The target is the HTH-type transcriptional regulator CymR from Pseudomonas putida.

Target sequence: MSPKRRTQAERAMETQGKLIAAALGVLREKGYAGFRIADVPGAAGVSRGAQSHHFPTKLELLLATFEWLYEQITERSRARLAKLKPEDDVIQQMLDDAAEFFLDDDFSISLDLIVAADRDPALREGIQRTVERNRFVVEDMWLGVLVSRGLSRDDAEDILWLIFNSVRGLAVRSLWQKDKERFERVRNSTLEIARERYAKFKR

Starting binder sequence: MSRRRLTVSEARRILRLASGDGPGEARRLLAEAVEELKELRAAGRITSDEYFEAYYLARVILSYLMGRITEEQALSRLDQYERYLEERRRR

Folding the sequences together gives this model.
Amino acid sequence: MSPKRRTQAERAMETQGKLIAAALGVLREKGYAGFRIADVPGAAGVSRGAQSHHFPTKLELLLATFEWLYEQITERSRARLAKLKPEDDVIQQMLDDAAEFFLDDDFSISLDLIVAADRDPALREGIQRTVERNRFVVEDMWLGVLVSRGLSRDDAEDILWLIFNSVRGLAVRSLWQKDKERFERVRNSTLEIARERYAKFKR
Amino acid sequence: MSRRRLTVSEARRILRLASGDGPGEARRLLAEAVEELKELRAAGRITSDEYFEAYYLARVILSYLMGRITEEQALSRLDQYERYLEERRRR
């Protein structure tokens, strides 16, 4: 007797997960420019028919892969916030979260796809929705923390923008020039400035 | 649910069934919602925005049903998504 007989929806999700993981692996290895949907079924351990059934086009597979990637990144932020204690340095925690988000190797895959989307309106629309939703969710969580600590919404937004855009800029720069020492200096300066602003805004 | 895209309110209802006494019914309702969404898209009777919004909601429920997230996590995602939709409408 099997009380856990899998539904078609559950089997579909498992197969989709395999296809997404394989697609991400191909993107890591070859980038967007080298990505061919034909490489994915073999890497996923599924048939071409199964791939075609779940993701008939390169576009649909790439959108699903991008959405999955951003969901994982968002979940790391959720886990960090769930463990946040009143005595924690919220500014340090925000910067660490931004660094995990933007400086992750898989974020470079996101940028590759965003650039590619410029020439494909359907891909661009799906990319935009995923990015906007993820940005809103992460910002909403951190703004809530800062406001609960006594900041006005405007002051909280200023600190959020300072931290996240500083790190986002480093992530983009790292695509061409990696300089770990310069990154650490900018990170430390950002912390110093943000901590001073935070202390001032709480007054 | 028929002829209309999945809403946050409907997604909460399906999630409650899934976590309570009706996981089989929840799976059936989700499958119907996804099928209706695909039909509306194919017929050109739903915008891309509306499609992606409803599809996201369906994925949250499915992630719960597959054991990938907890009920609390699923509810939190629905709540945040509702706030996101409200913010986007004001633009």
């Amino acid at each position: 007797m099997s009380p856990k007989r899998r539904t078609q929806a559950e089997r579909a999700m498992e197969t989709q997960g395999k296809l997404i993981a394989a697609a991400l692996g191909v993107l890591r290895e070859k980038g967007y420019a080298g990505f061919r949907i034909a490489d994915v079924p073999g890497a996923a351990g599924v048939s071409r028919g199964a791939q075609s059934h779940h993701f008939p086009t390169k576009l649909e597979l790439l959108l699903a892969t991008f959405e999955w990637l951003y969901e994982q990144i968002t979940e790391r932020s959720r886990a960090r916030l769930a463990k946040l204690k009143p005595e924690d340095d919220v500014i340090q925690q925000m910067l660490d979260d931004a660094a995990e988000f933007f400086l992750d190797d898989d974020f470079s895959i996101s940028l590759d796809l965003i650039v590619a989307a410029d020439r494909d309106p359907a891909l661009r629309e799906g990319i935009q929705r995923t990015v906007e939703r993820n940005r809103f969710v992460v910002e909403d969580m951190w703004l809530g923390v800062l406001v609960s600590r006594g900041l006005s919404r405007d002051d909280a937004e200023d600190i959020l923008w300072l931290i996240f855009n500083s790190v986002r800029g480093l992530a983009v720069r790292s695509l061409w020039q990696k300089d770990k020492e310069r990154f650490e200096r900018v990170r430390n300066s950002t912390l110093e400035i943000a901590r001073e602003r935070y202390a001032k805004f709480k007054r | 649910m028929s002829r209309r895209r999945l809403t946050v309110s409907e997604a909460r209802r399906i999630l409650r069934l899934a976590s309570g006494d009706g996981p089989g019914e929840a799976r059936r309702l989700l499958a119907e919602a996804v099928e209706e969404l695909k039909e509306l898209r194919a017929a050109g009777r739903i915008t891309s925005d509306e499609y992606f919004e409803a599809y996201y909601l369906a994925r949250v429920i499915l992630s719960y049903l597959m054991g990938r997230i907890t009920e609390e996590q699923a509810l939190s995602r629905l709540d945040q998504y509702e706030r996101y939709l409200e913010e986007r409408r004001r633009r």

Every structure and outcome here is a computed prediction, and no binding has been measured.

If we put R68→Y, in a loop, and R77→D, in helix 4, into the starting binder, does it hold onto the target any differently? This binder is our first template, meaning the best design so far, and its placement is too uncertain to say what either arginine touches.

Yes, it is predicted to lose hold. The variant cannot be placed reliably either, so contacts offer no explanation, and the template stays.

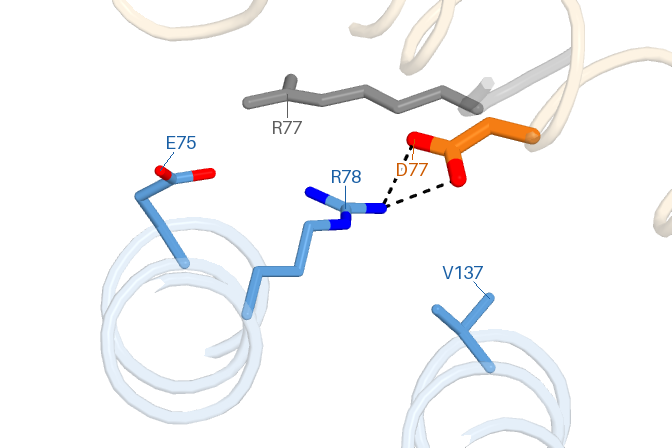
Binder R77→D with target E75, R78 and V137, showing the old side chain in gray, the new one in orange and target residues in blue. In every panel, a dashed line is a polar contact in that particular model; a bond that most other predictions lack is treated as absent in the text.

What does Y81→Q, replacing a helix 4 tyrosine whose partners are unknown, do to the interaction?

It loosens the predicted interaction and is dropped. The pose remains uncertain, though the result suggests that the aromatic ring offers something a smaller, polar glutamine cannot.

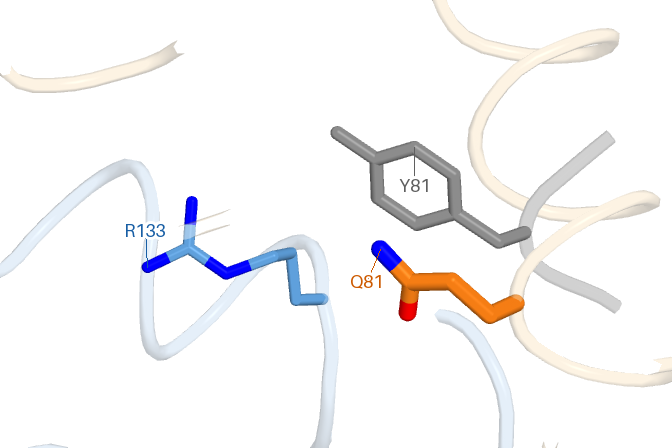
Binder Y81→Q with target R133.

Is the M66→R variant, which changes a helix 3 methionine with no established contacts, a stronger binder?

No, it is predicted to be weaker, and M66 stays. A charge may suit this spot less than a hydrophobic chain, but there is no dependable pose to check that against.

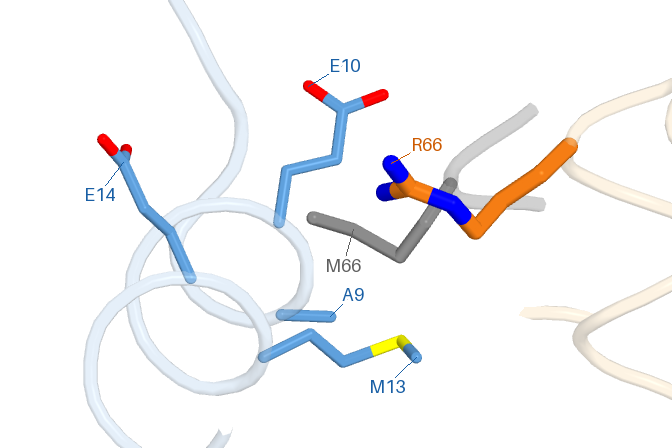
Binder M66→R with target A9, E10, M13 and E14.

Does the binder hold on any differently with R91→N, in its terminal loop, where the arginine's contacts are unknown?

Yes, its predicted hold slips, so R91 stays. The mutation removes a positive charge, but the placement is too doubtful to show whether that is the cause.

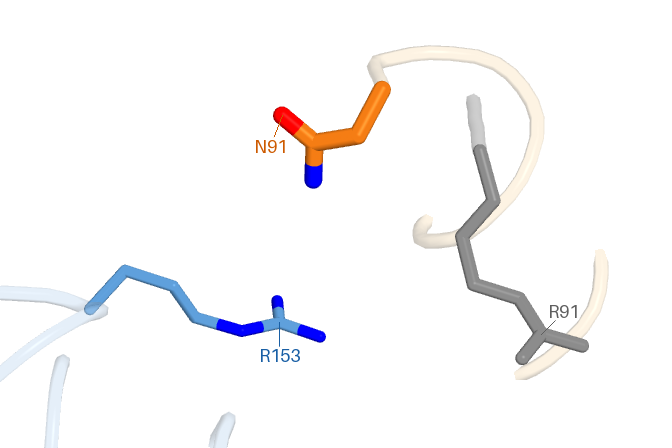
Binder R91→N with target R153, the old binder laid onto the new pose.

What do S48→K, D49→W and M66→K do to the interaction? All lie in helix 3, with no partners yet assigned.

They loosen it in the prediction and are discarded. The binder gains positive charge and a bulky ring without settling into a clear pose, and no single mutation can be blamed.

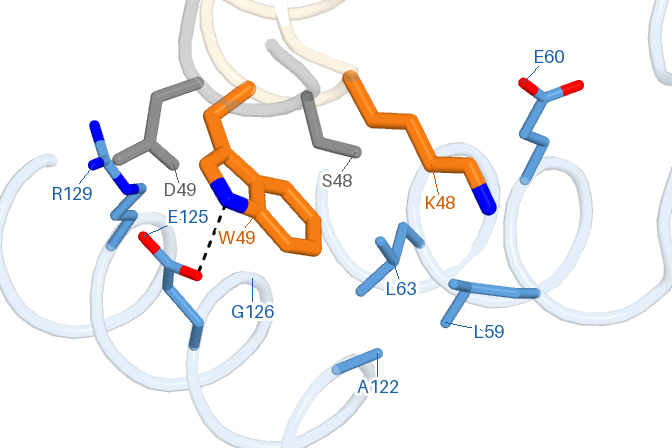
Binder D49→W and S48→K with target E60, L63, E125 and R129, the old binder laid onto the new pose.

Is a variant with Q73→K and R88→W, at two helix 4 positions with undetermined contacts, a stronger binder?

No, it is computed to be weaker, and neither mutation is kept. Its position on the target is still too uncertain to suggest why.

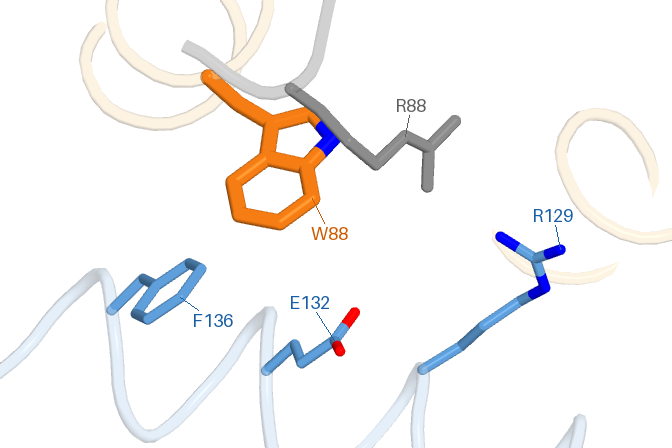
Binder R88→W with target R129, E132 and F136.

If we swap in R59→V in helix 3 and E87→S in helix 4, removing two charged residues with no known partners, does the hold change?

Not really; the predicted hold is much as before, and the template stays. No reliable pose emerges, and the mutations could either matter little or offset each other.

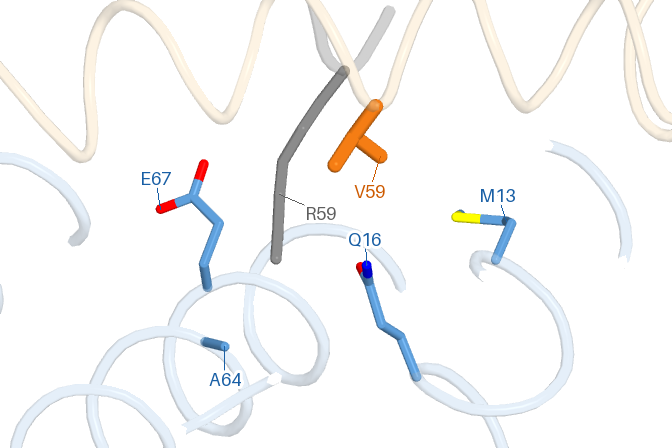
Binder R59→V with target M13, Q16, A64 and E67.

What happens to the interaction when R59→V and M66→R in helix 3 join Q80→L in helix 4? The original residues' contacts are again unknown.

The predicted interaction loosens, and all three are dropped. The pose is unresolved, though the result agrees with the other variants that put a positive charge at binder position 66.

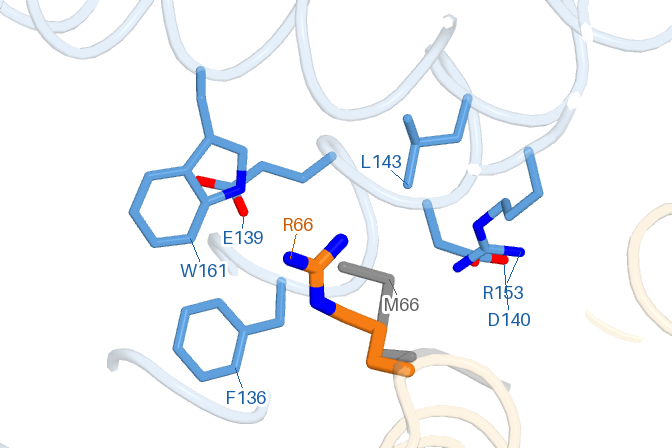
Binder M66→R with target F136, E139, D140 and W161, the old binder laid onto the new pose.

Do E36→R in helix 2 and E87→W in helix 4, replacing glutamates with no assignable contacts, make a stronger binder?

Yes, it is predicted to be stronger, and it becomes the template. The binder now has a discernible pose, in which W87 rests against target E132 and F136 while R36 makes no lasting contact. The broad tryptophan ring plausibly anchors helix 4 on the target's phenylalanine, as the earlier serine could not, but neither mutation is tested alone.

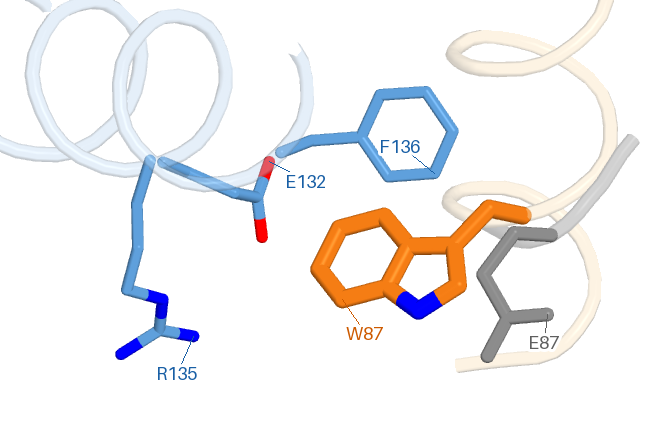
Binder E87→W with target E132, R135 and F136.

Does the hold change with P23→V in helix 2 plus F52→M and L62→A in helix 3? In the template, P23 has no regular partner, F52 lies against target L63, and L62 against target A9, E10 and M13.

Yes, the binder is predicted to lose hold, so the template stays. V23 remains unengaged, M52 meets target F55 and A64, and A62 only grazes target E10 and M13. Despite new contacts near the target's N-terminus, binder D49 loses its salt bridge to target R129, and binder Y55 its hydrogen bond to target Q16. Shrinking the leucine may cost useful packing, though its share cannot be separated.

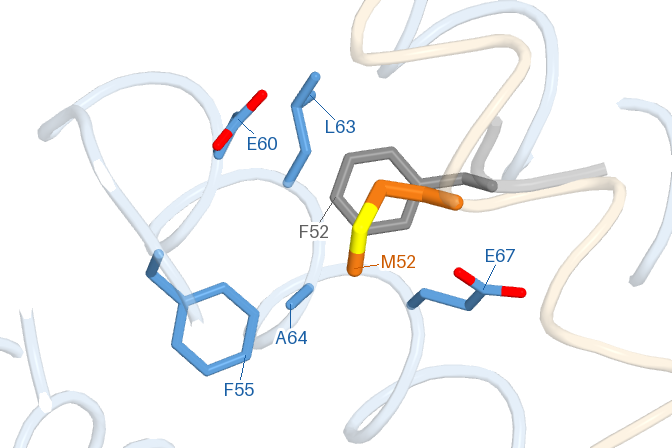
Binder F52→M with target F55, L63 and A64.

What does S63→Y do to the interaction, given that this helix 3 serine just brushes target M13?

Nothing notable; the predicted interaction holds, and S63 stays. The tyrosine skims target E71, Q72 and E75. Binder E35 gains a hydrogen bond to target Q8, while binder L62 and M66 give up packing, so gains and losses may cancel.

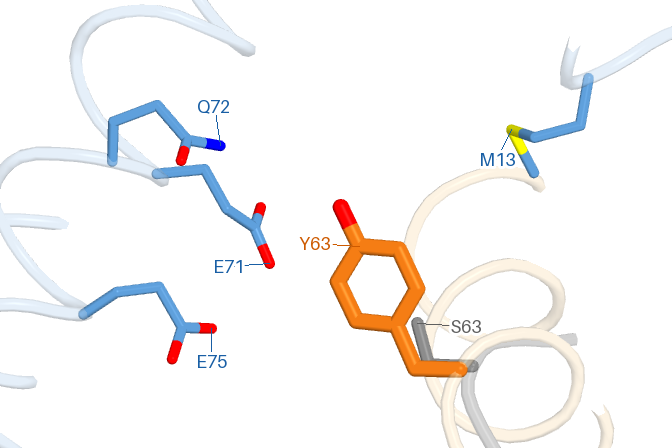
Binder S63→Y with target M13, E71, Q72 and E75.

Is the variant with F52→N and S63→A a stronger binder? In helix 3, F52 leans on target L63, and S63 lightly contacts target M13.

No, it is expected to bind about as well, and it is not adopted. N52 makes faint contact with target E60, L63 and E67, as A63 does with target M13. The links from binder D49 and Y55 to target R129 and Q16 disappear, while binder P23 and R27 reach the target's N-terminus, perhaps compensating. The ring at position 52 seems dispensable in this setting.

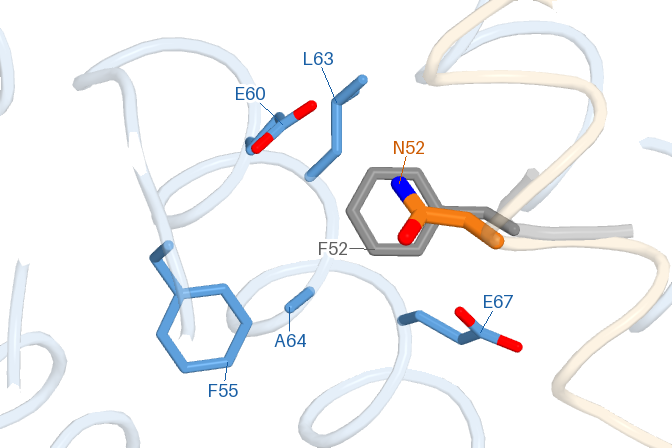
Binder F52→N with target E60, L63 and E67.

If we swap in Y55→W, where the helix 3 tyrosine hydrogen-bonds to target Q16, does the binder hold on any differently?

Not really; the prediction is about the same, and the template is unchanged. W55 keeps the hydrogen bond and also presses against target Q16. Binder L62 loses target A9, and binder M66 loses target E10 and M13, which may offset the contacts gained here and elsewhere.

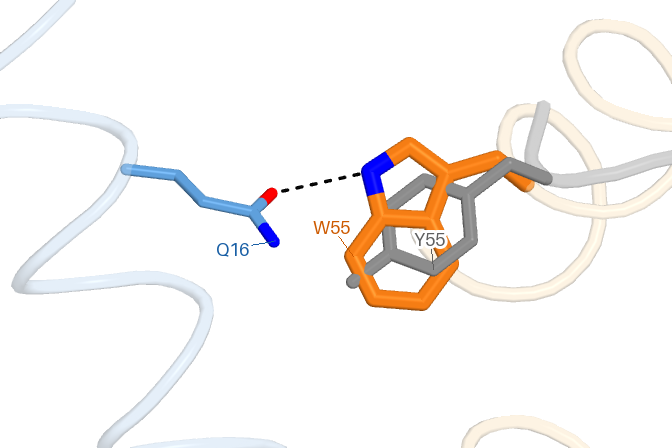
Binder Y55→W with target Q16.

What do A31→D, F52→D and R77→Y, in helices 2, 3 and 4 respectively, do to the interaction? A31 grazes target A9, and F52 sits against target L63. R77 forms a salt bridge with target E75 and lies against the like-charged target R78.

They loosen the predicted interaction severely and are rejected. The binder no longer has a trustworthy pose. Placing aspartates beside nonpolar residues while removing a salt bridge is a plausible cause, but the effects cannot be separated.

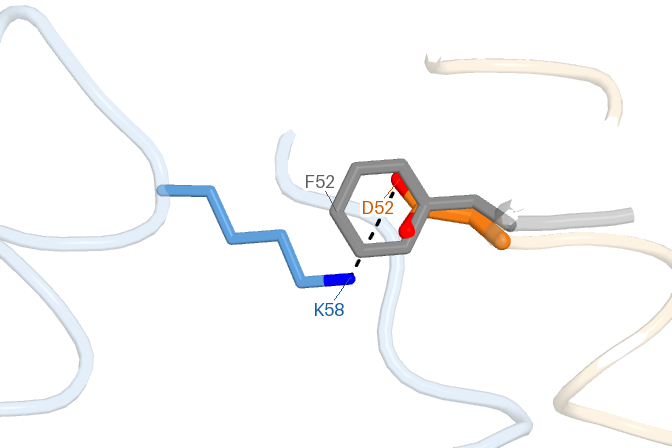
Binder F52→D with target K58, the old binder laid onto the new pose.

Do R12→F, K38→I and Y55→W, in helices 1, 2 and 3 respectively, make a stronger binder? R12 has no consistent target contact, K38 brushes target Q16, H53 and H54, and Y55 hydrogen-bonds to target Q16.

Yes, predicted binding is stronger, and all three enter the template. F12 stays off the interface, I38 settles against target H53, and W55 covers target A12, M13 and Q16 while keeping the hydrogen bond. Binder Y51 gains a hydrogen bond to target Q16, and binder R59 a salt bridge to target E71. Since Y55→W alone changes little, the gain seems to need at least one companion, perhaps because isoleucine packs here more snugly than a flexible, charged lysine.

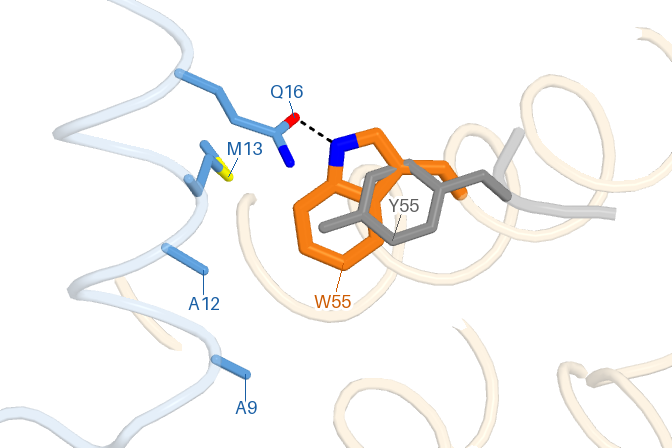
Binder Y55→W with target A9, A12, M13 and Q16.

Does the hold change with Y56→N in helix 3 and R88→W in helix 4? Y56 skims target E71 and R78, while R88 rests on target R129 despite their shared charge.

Yes, the modelled hold weakens, and the template stays. N56 hydrogen-bonds to target E67, and W88 lies against target R129 and E132. Although helix 2 gains some contacts, binder R41, R59 and Q80 lose links to target E60, E71 and V137 respectively. Those losses may outweigh any relief from charge repulsion.

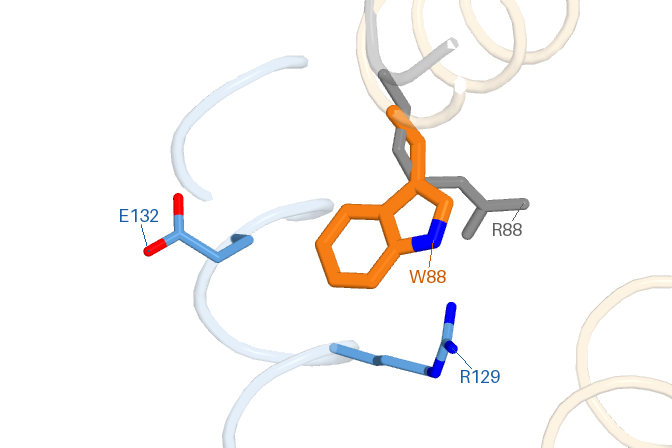
Binder R88→W with target R129 and E132.

What does L57→V do to the interaction, when this helix 3 leucine has no persistent contact with the target?

It tightens the predicted interaction slightly and is kept. V57 is no more engaged than the leucine, but binder E35 now packs against target Q8, binder Y56 meets target R133, and binder R59 adds a salt bridge to target E67. Binder W55 loses its hydrogen bond to target Q16. The smaller side chain may act indirectly, by adjusting how the helices sit.

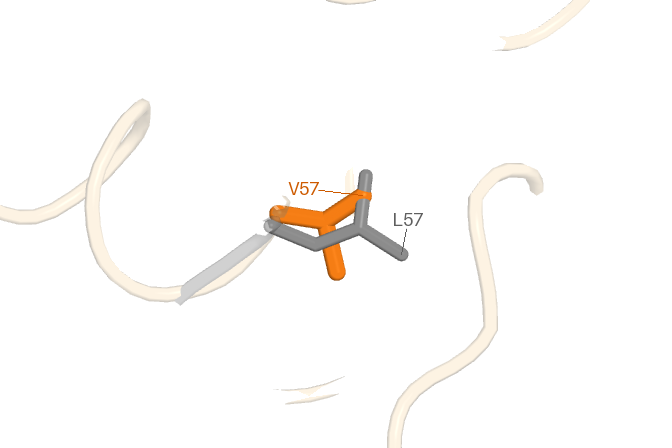
Binder L57→V, with no target residue close enough to be drawn.

Which design comes out best overall?

It is this last template, carrying R12→F, E36→R, K38→I, Y55→W, L57→V and E87→W. It is predicted to bind far better than the start, although confidence in its interface is only moderate.

Final binder sequence: MSRRRLTVSEAFRILRLASGDGPGEARRLLAEAVERLIELRAAGRITSDEYFEAWYVARVILSYLMGRITEEQALSRLDQYERYLEWRRRR

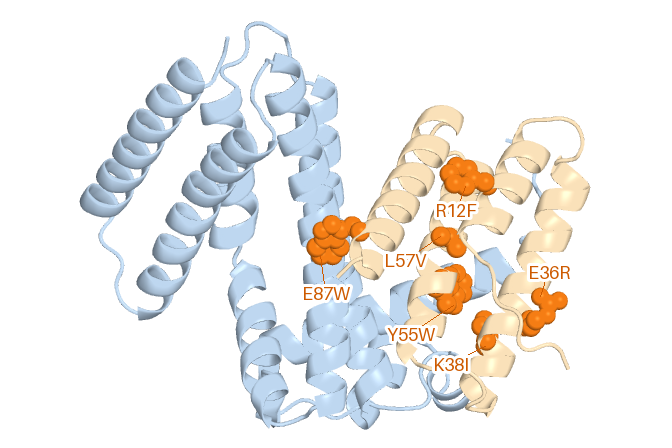
The whole final complex, with the target in pale blue, the binder in pale orange and side chains that differ from the start as orange spheres.

What, then, does this target want from a binder?

The predictions favor hydrophobic packing on two patches. On one, the binder's W55, supported by nonpolar V34, L62 and M66, covers the target helix from A9 to Q16, while binder I38 meets target H53. On the other, aromatic binder residues Y81, Y84 and W87 cover target E132, R133 and F136. Both tryptophans and the isoleucine are adopted in combinations, so their individual value is inferred.

Around these patches, the modelled interface favors complementary charges. Binder arginines meet target acids: R41 with E60, R59 with E67 and E71, R77 with E75, and R83 with D140. Binder D49 pairs with target R129, and the binder's S48, Y51 and Q80 supply hydrogen bonds. Away from the interface, valine is slightly preferred to leucine at binder position 57.

Single mutations in the starting binder argue against arginine at 66 and glutamine at 81. With less certainty, because the changes come in groups, the predictions also discourage shrinking binder L62, putting tryptophan at 88, and combining aspartates at 31 and 52 with the loss of binder R77.